The target was a DUF6968 domain-containing protein from Hyphomicrobiales.

Target sequence: MVIATRVLKLRGDNAEIPIRIFAPVEAERSWECTFEIGWPQGVQRKRAAGADAVQALEFALRLIGTLLYSSDLHEAGRLMWDQPGRGYGFPVPNTIRDRLIGDDARLL

Starting minibinder sequence: NNVPLSKENKLIVLTLADIARELIKSGQLDKSKVSEWIDQQLEAADIKPEDGKDPGASKKEVVKQMKKDTKETLEELLKQ

Predicted complex (target, then binder):
């Protein structure tokens, strides 16, 4: 079911924030890709829908990026992948590109 | 009267509008199907009114506002 994992960490205490991406599955009128973000206060679970498995996965990755950049932990500067301020490596749409930091701003 | 949206839901709106724009420009989404497409995405995303900024708004009213905002944002993106 899980096809990919990325573990972010909180600055200071190194608490882990796992991001899990599940294999896309066919639903009635679309494909759906489920993901989970393991926030300290509880797991956030959402899906993205696409016309096929690849599109559902692609949209899920963008939704993950959106949720990371909208989080209070990001705004507080506490969320990191490898180093603080280096971004998280998930795509985001152009409409929120101005929120990108570090390597995300350079490469995405 | 507009329902207030959480920061998270506002950014989801921006994300969906940009995806819709890409699909329209590539011919993968007909403009006449945008409303249905947005419904599908919002249903899959399991939108919740839990942000505390809109404690009285029902999930249905939040989703309705997000759909309206997504359509409006998409129209702006397509005008350029």
């Amino acid at each position: 079911m899980v096809i990919a994992t990325r573990v972010l960490k909180l600055r200071g205490d190194n608490a882990e924030i796992p991001i899990r991406i599940f294999a896309p599955v066919e639903a009635e009128r679309s494909w759906e890709c489920t993901f989970e973000i393991g926030w300290p206060q509880g797991v956030q679970r959402k899906r993205a829908a696409g016309a096929d498995a690849v599109q559902a996965l692609e949209f899920a990755l963008r939704l993950i990026g959106t949720l990371l950049y909208s989080s209070d932990l990001h705004e507080a500067g506490r969320l990191m992948w490898d180093q603080p301020g280096r971004g998280y490596g998930f795509p985001v749409p152009n409409t929120i590109r101005d929120r990108l930091i570090g390597d995300d701003a350079r490469l995405l | 009267n507009n329902v207030p949206l959480s920061k998270e839901n506002k950014l989801i709106v921006l994300t969906l509008a940009d995806i819709a724009r890409e699909l329209i420009k590539s011919g993968q989404l007909d403009k006449s199907k945008v409303s249905e497409w947005i419904d599908q995405q919002l249903e899959a995303a399991d939108i919740k009114p839990e942000d505390g900024k809109d404690p009285g708004a029902s999930k249905k009213e939040v989703v309705k506002q997000m759909k309206k905002d997504t359509k409006e944002t998409l129209e702006e993106l397509l005008k350029q």

The structures and effects on binding described here all came from a prediction model, so they are plausible estimates and none was measured.

The first variant was Lys7Arg, in the binder's first helix. Lys7 had formed salt bridges with target Asp72 and Glu75, rested against Ser70 and Glu75, and hydrogen-bonded to the Ser70 backbone. Predicted affinity rose, and this variant became the current lead. Arginine kept all those contacts except the salt bridge to Glu75, so the contacts did not explain the gain.

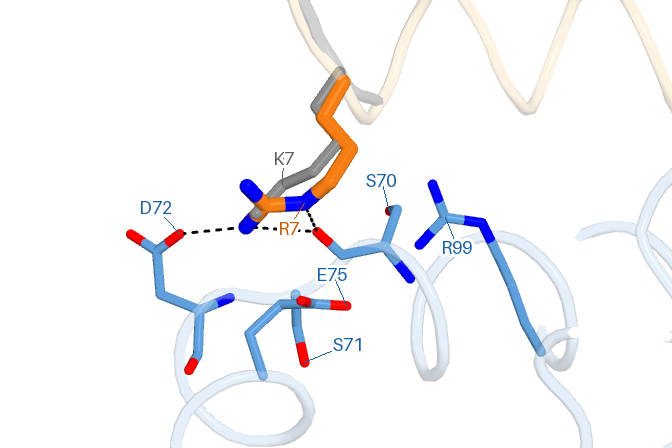
Lys7Arg near target Ser70, Asp72 and Glu75, with the old side chain in gray, the new one in orange and target residues in blue. Each close-up shows one of several predicted models, with close polar atoms joined by dashes; the text goes by what most predictions agree on, which may be fewer bonds.

Asp30Ser changed a binder loop residue that had no consistent contact with the target. The prediction stayed about level, and Asp30 was retained. Serine made no lasting contact either, which suggested that this side chain mattered little to the interface.

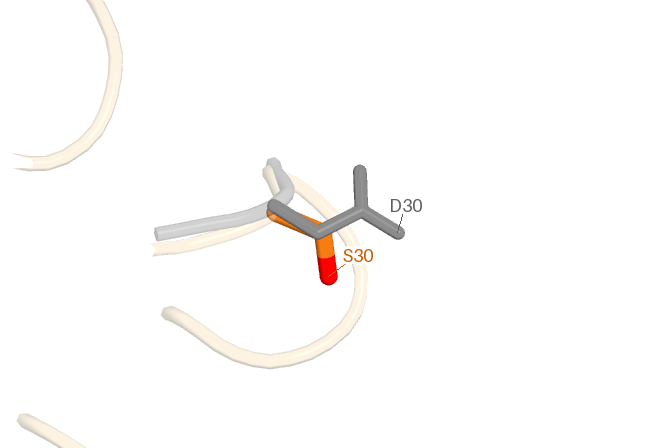
Asp30Ser, with no target residue close enough to be drawn.

Back in the first helix, Leu11Phe replaced a leucine that lay against target Ser70 and Arg99. This variant came out ahead in the prediction and took over as the current lead. The phenylalanine touched target Tyr69, Ser70 and Ile96. Its broad ring probably covered the nonpolar surface of Tyr69 and Ile96 more fully than leucine could.

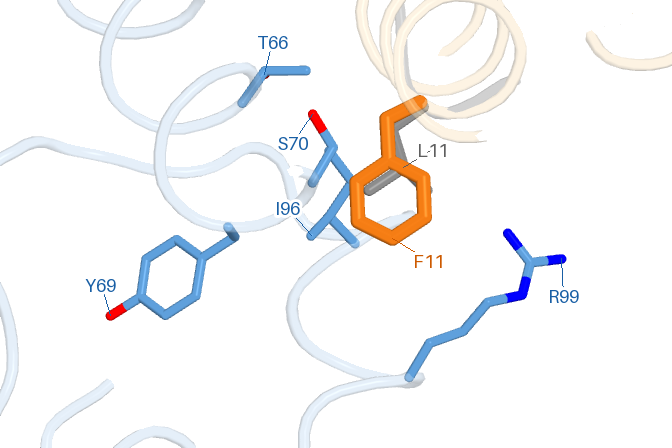
Leu11Phe among target Tyr69, Ser70, Ile96 and Arg99.

Phe11Gln then exchanged that ring, with its contacts to target Tyr69, Ser70 and Ile96, for a polar amide. Predicted affinity fell, so Phe11 stayed. Glutamine reached only Ser70, supporting the idea that this position contributed by burying hydrophobic surface.

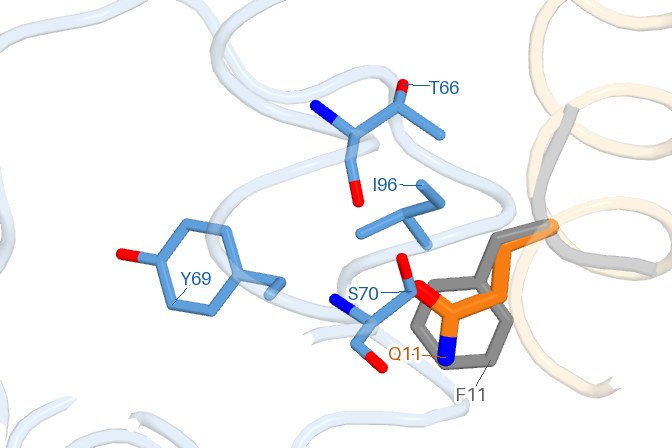
Phe11Gln beside target Tyr69, Ser70 and Ile96.

Ile12Leu/Asp18Ala/Ile19Leu altered the first helix in three places. In the current lead, Ile12 touched target Leu67, and Ile19 lay against target Phe59 and Arg62. Asp18 sat against target Pro93 and Thr95 while hydrogen-bonding to the Asn94 backbone. The variant came out far behind in the prediction and was dropped. It could not be placed reliably on the target, leaving no new contacts to interpret. Alanine cannot make the aspartate's side-chain hydrogen bond, which was one possible cause, but the leucines could also have contributed.

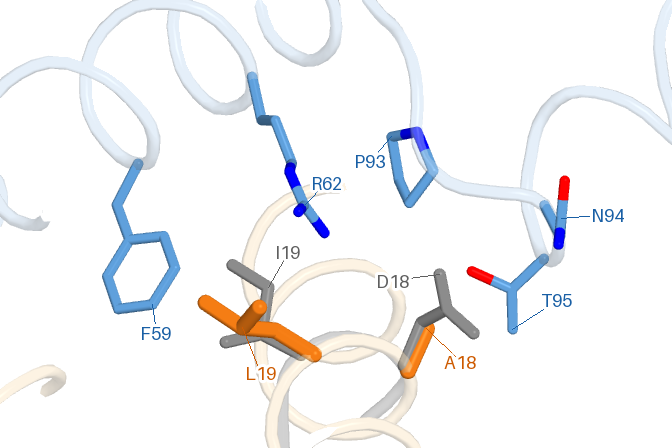
Asp18Ala and Ile19Leu, with the variant laid onto the earlier design's pose, near target Phe59, Arg62, Pro93, Asn94 and Thr95.

Next came Glu22Arg/Leu23Gly/Gln41Met. Glu22 had formed a salt bridge with target Arg62, and Leu23 had leaned on target Phe59. Gln41, in the second helix, had touched target Ala49 and hydrogen-bonded to its backbone. Predicted affinity fell sharply, and none of the changes was kept. Arg22 put a positive charge next to target Arg62, Gly23 made no lasting contact, and Met41 touched target Ala49 and Phe59 without the hydrogen bond. Binder Ile12 and Gln28 also lost their respective contacts with target Leu67 and Gln55. Charge repulsion, lost packing and glycine's tendency to loosen a helix were all plausible causes that this variant could not separate.

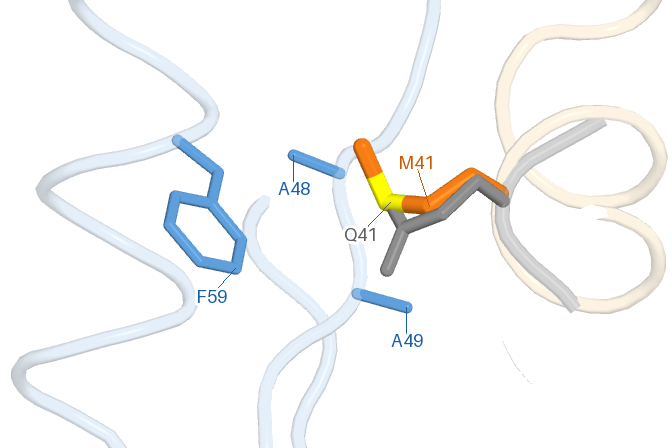
Gln41Met beside target Ala48, Ala49 and Phe59.

Gln28Pro replaced the binder loop glutamine that hydrogen-bonded to target Gln55. It came out behind the current lead in the prediction and was set aside. Proline had no consistent contact with the target. Losing the hydrogen bond was the simplest explanation, although proline's rigid backbone may also have suited the loop poorly.

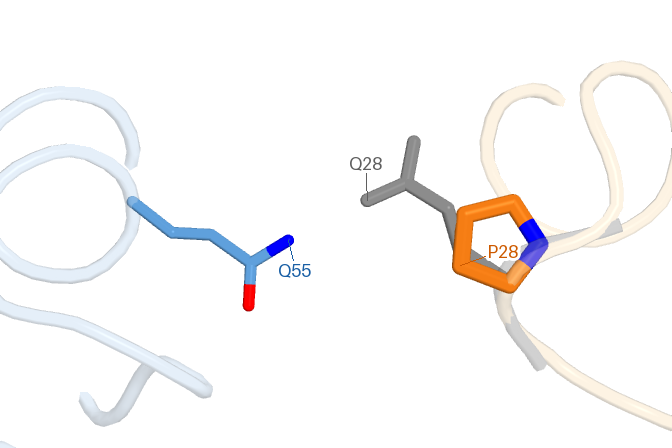
Gln28Pro next to target Gln55.

Phe11Ser/Thr15Lys/Leu23Ile spanned much of the first helix. Phe11 had covered target Tyr69, Ser70 and Ile96, Thr15 had hydrogen-bonded to target Thr66 and touched Pro93, and Leu23 had met target Phe59. There was a large fall in predicted affinity, and the current lead stood. No dependable binding arrangement emerged for the variant. Serine probably gave up the ring's hydrophobic contact, while lysine may have been too long and too charged for the threonine's site, but no single change could be blamed.

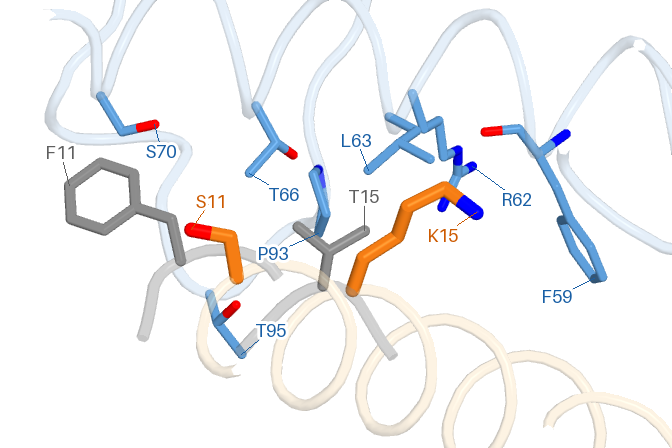
Thr15Lys and Phe11Ser with target Phe59, Arg62, Leu63, Thr66, Ser70 and Pro93.

Leu23Ala, made alone, shortened the binder side chain resting on target Phe59. In the prediction this variant came out behind, so the leucine remained. Alanine no longer made a lasting contact with the target. Because alanine is very comfortable in a helix, lost hydrophobic packing was a likelier cause than damage to the helix itself.

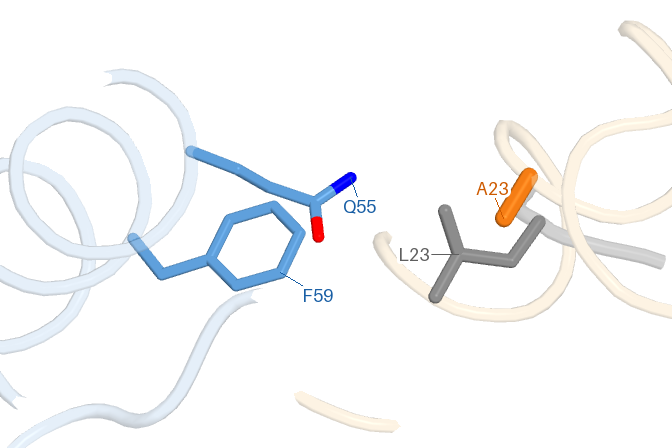
Leu23Ala near target Gln55 and Phe59.

One helical turn away, Ile19Phe changed the residue lying against target Phe59 and Arg62. Predicted affinity rose, and Phe19 joined Arg7 and Phe11 in the current lead. The ring had the same partners as the isoleucine, so any explanation rested on how well it fitted them. A flat aromatic side chain can lie closely against both another ring and an arginine, which may have improved the fit here.

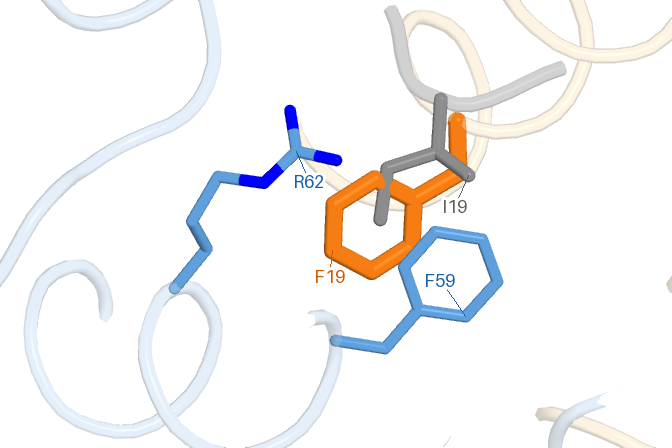
Ile19Phe with target Phe59 and Arg62.

Glu22Gln/Gln40Ile/Ala45Leu involved both of the first two helices. Glu22 had paired with target Arg62, Gln40 only grazed target Arg29 in the current lead, and the Ala45 backbone hydrogen-bonded to target Lys46. Predicted affinity hardly moved, and the variant was not adopted. Ile40 settled against target Arg29, while Leu45 kept the backbone bond and added contact with target Lys46 and Leu63. However, Gln22 merely brushed target Arg62 and Asn94, and binder Asp46 lost its backbone bond to target Lys46. The added packing may have been offset by the lost polar contacts.

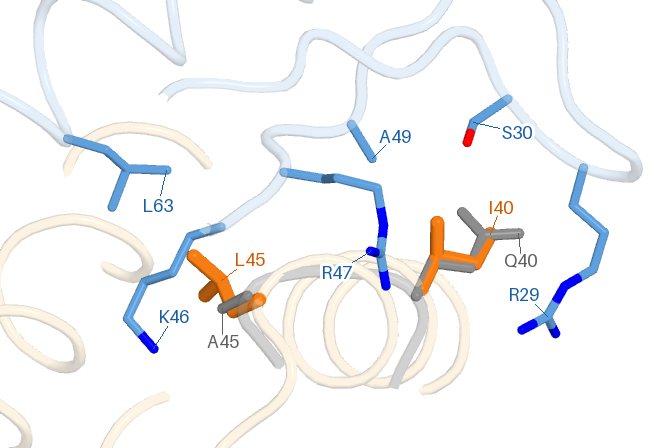
Ala45Leu and Gln40Ile near target Arg29, Lys46, Arg47 and Leu63.

Asp46Asn removed the charge from the binder loop residue whose backbone bonded to target Lys46. The result was roughly a tie in the prediction, leaving Asp46 in place. Asparagine preserved that bond and added a hydrogen bond to the backbone of target Arg45. A surface hydrogen bond competes with water, which may be why it brought no clear benefit.

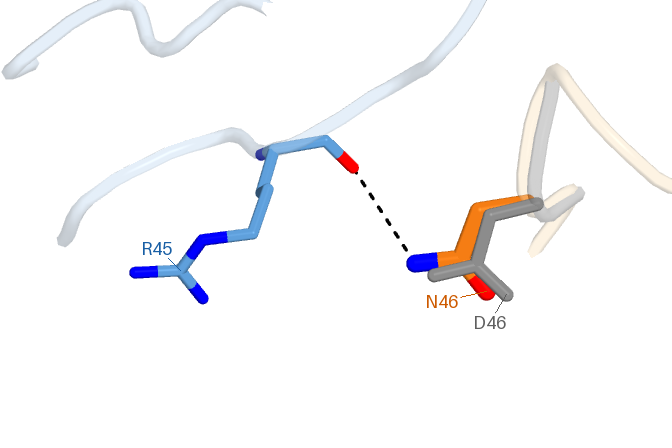
Asp46Asn beside target Arg45.

Ile12Val trimmed the binder side chain that touched target Leu67. This variant came out about even in the prediction and was not carried forward. Valine made only glancing contact with target Leu63, Thr66 and Leu67, suggesting that the site tolerated a slightly smaller hydrophobic residue.

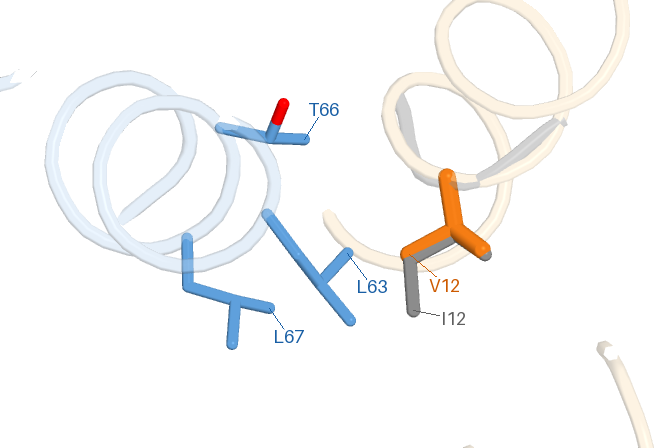
Ile12Val among target Leu63, Thr66 and Leu67.

With Thr15Phe, a ring replaced the threonine that hydrogen-bonded to target Thr66 and touched Pro93. Predicted affinity fell, and Thr15 was kept. Phenylalanine reached target Phe59, Arg62, Leu63 and Pro93, but the hydrogen bond was gone. The broader contact apparently did not make up for leaving Thr66 without that partner, or the ring may have crowded the middle of the interface.

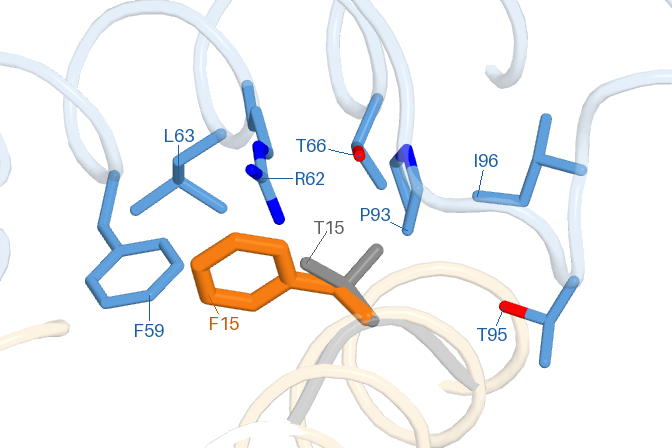
Thr15Phe with target Phe59, Arg62, Leu63, Thr66 and Pro93.

Ala45Ser added a hydroxyl to the second-helix residue whose backbone bonded to target Lys46. The variant came out behind in the prediction and was discarded. Serine lost that bond and only skimmed target Arg47 and Leu63, while binder Glu22 ended up near the like-charged target Glu58. A polar group beside Leu63 may have been unfavorable enough to shift how the binder sat.

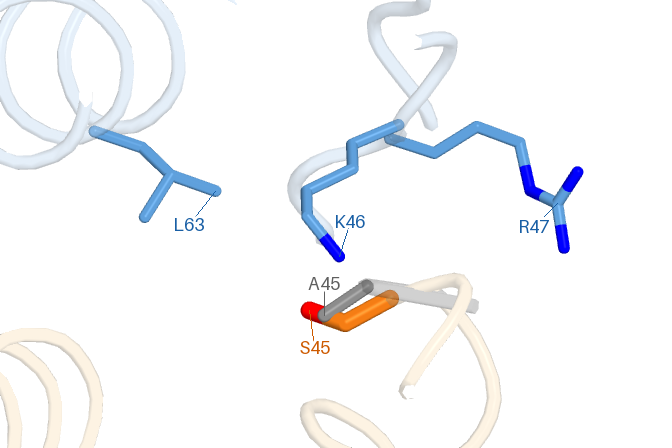
Ala45Ser near target Lys46, Arg47 and Leu63.

Ile12Leu/Gln40Ile/Ala45Leu recombined changes from earlier variants. Ile12 had rested on target Leu67, Gln40 had been in faint contact with target Arg29, and Ala45 had made its backbone bond to target Lys46. The combination came out ahead in the prediction and became the current lead. Leu12 still met Leu67, Ile40 lay against Arg29, and Leu45 reached target Leu63 while keeping the backbone bond. Binder Thr15 and Phe19 now touched Leu63 as well, although binder Asp46 lost its bond to Lys46.

Closer hydrophobic packing around target Leu63 was a likely reason for the gain. Compared with Glu22Gln/Gln40Ile/Ala45Leu, this variant both retained Glu22 and introduced Leu12, so neither could be credited alone. It also showed that Leu12, part of an earlier large loss, was acceptable in this setting.

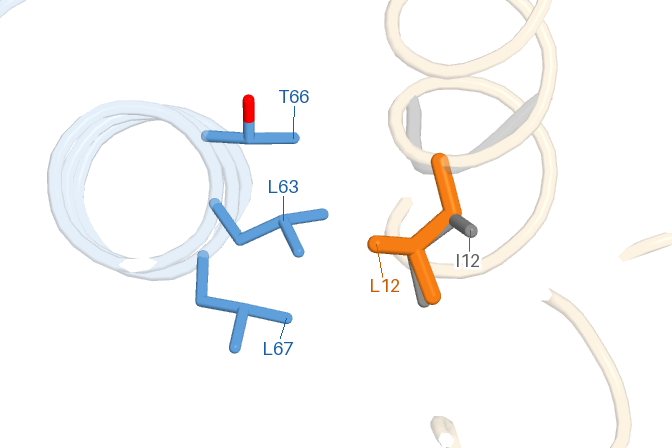
Ile12Leu beside target Leu63, Thr66 and Leu67.

Ala44Gly removed the methyl group from a binder residue that sat against target Arg47 and hydrogen-bonded to it through the backbone. Predicted affinity was essentially unchanged, and Ala44 stayed. Glycine kept only the backbone-to-backbone bond. Binder Glu43 also lost its backbone bond to Arg47, while Leu45 gained contact with target Lys46. The surviving main-chain pairing may have mattered more than the methyl group, or the neighboring contact may have compensated.

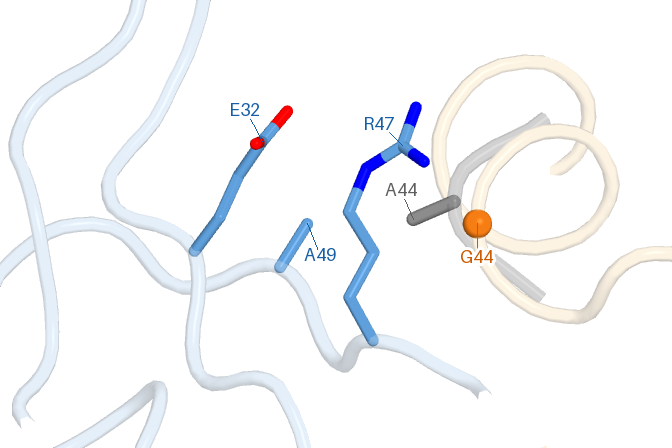
Ala44Gly with target Glu32, Arg47 and Ala49.

In Arg7Lys/Phe19Leu/Lys31Glu, position 7 returned to its starting residue. Arg7 had engaged target Ser70, Asp72 and Glu75, Phe19 had covered target Phe59, Arg62 and Leu63, and Lys31 had no regular partner on the target. This variant came out far behind in the prediction and was rejected. Lys7 held only the Asp72 salt bridge, Leu19 kept Phe59 and Arg62 but missed Leu63, and Glu31 made no lasting contact. Binder Leu45 picked up contact with target Lys46. Since Arg7 and Phe19 had each helped when introduced alone, removing both probably contributed, though an effect of the charge reversal at position 31 could not be excluded.

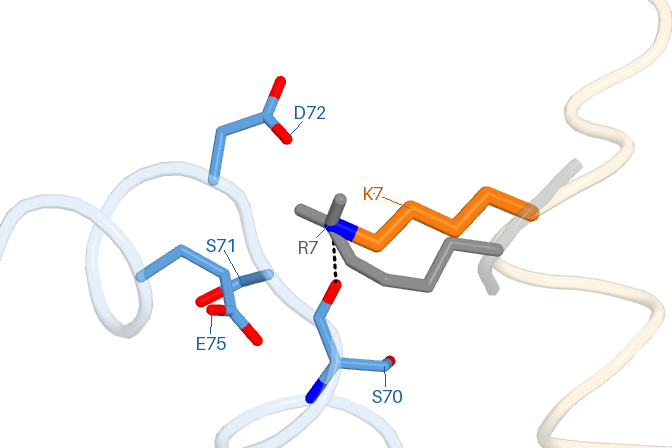
Arg7Lys near target Ser70, Asp72 and Glu75.

Arg7Asn put a short, neutral side chain in place of the arginine that paired with target Asp72, touched Ser70 and Glu75, and bonded to the Ser70 backbone. Predicted affinity held about steady, and the current lead kept Arg7. Asparagine retained only the hydrogen bond to the Ser70 backbone, so a positive charge appeared dispensable. The starting lysine had made that bond too, and the contacts left its poorer showing unexplained.

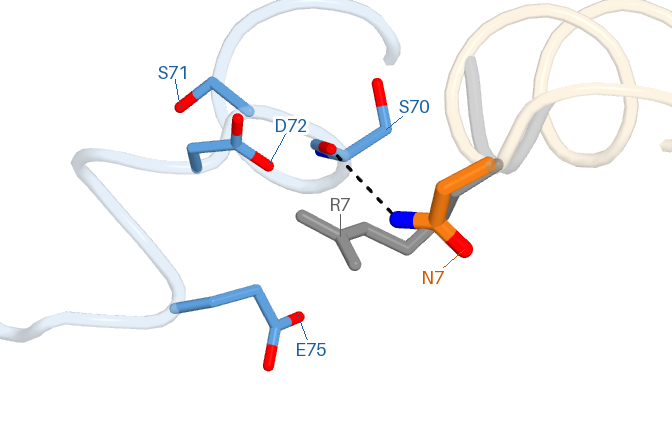
Arg7Asn beside target Ser70, Asp72 and Glu75.

The best design overall carried Lys7Arg/Leu11Phe/Ile12Leu/Ile19Phe/Gln40Ile/Ala45Leu. It came out far ahead of the starting minibinder in the prediction, with a confidently modelled interface.

Final sequence: NNVPLSRENKFLVLTLADFARELIKSGQLDKSKVSEWIDIQLEALDIKPEDGKDPGASKKEVVKQMKKDTKETLEELLKQ

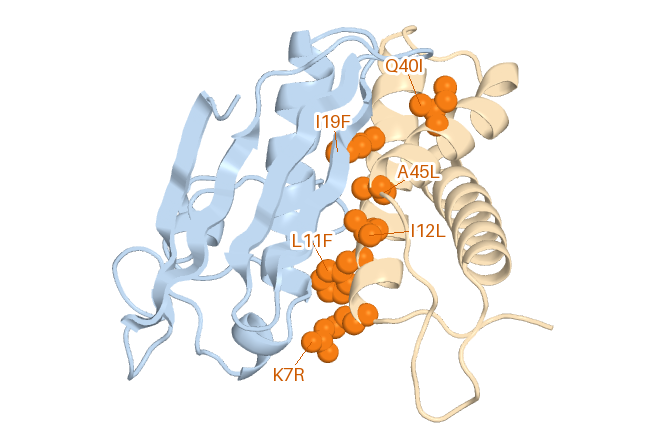
The whole final complex, with the target in pale blue, the binder in pale orange and the side chains that differ from the start as orange spheres.

Against this target, the predictions favored a first helix with aromatic rings at binder positions 11 and 19, one facing target Tyr69 and Ile96 and the other facing target Phe59, Arg62 and Leu63. Between them, position 15 did better with a small threonine bonded to target Thr66 than with another ring. Position 23 preferred leucine to alanine for reaching target Phe59, while position 12 accepted isoleucine, valine or leucine. At position 7, arginine and asparagine served about equally, and arginine beat lysine. On the second helix, hydrophobic Ile40 and Leu45 were favored as a set with Leu12, alongside backbone hydrogen bonds to target Lys46 and Arg47.

The predictions also favored keeping binder Gln28 bonded to target Gln55. The polar contacts of binder Asp18, Glu22 and Gln41, to target Asn94, Arg62 and Ala49 respectively, looked worth preserving too, though those residues were only changed in combinations. The changes to avoid for predicted affinity were polar side chains at 11 or 45, a bulky one at 15, a very small one at 23, proline at 28, and probably a positive charge facing target Arg62.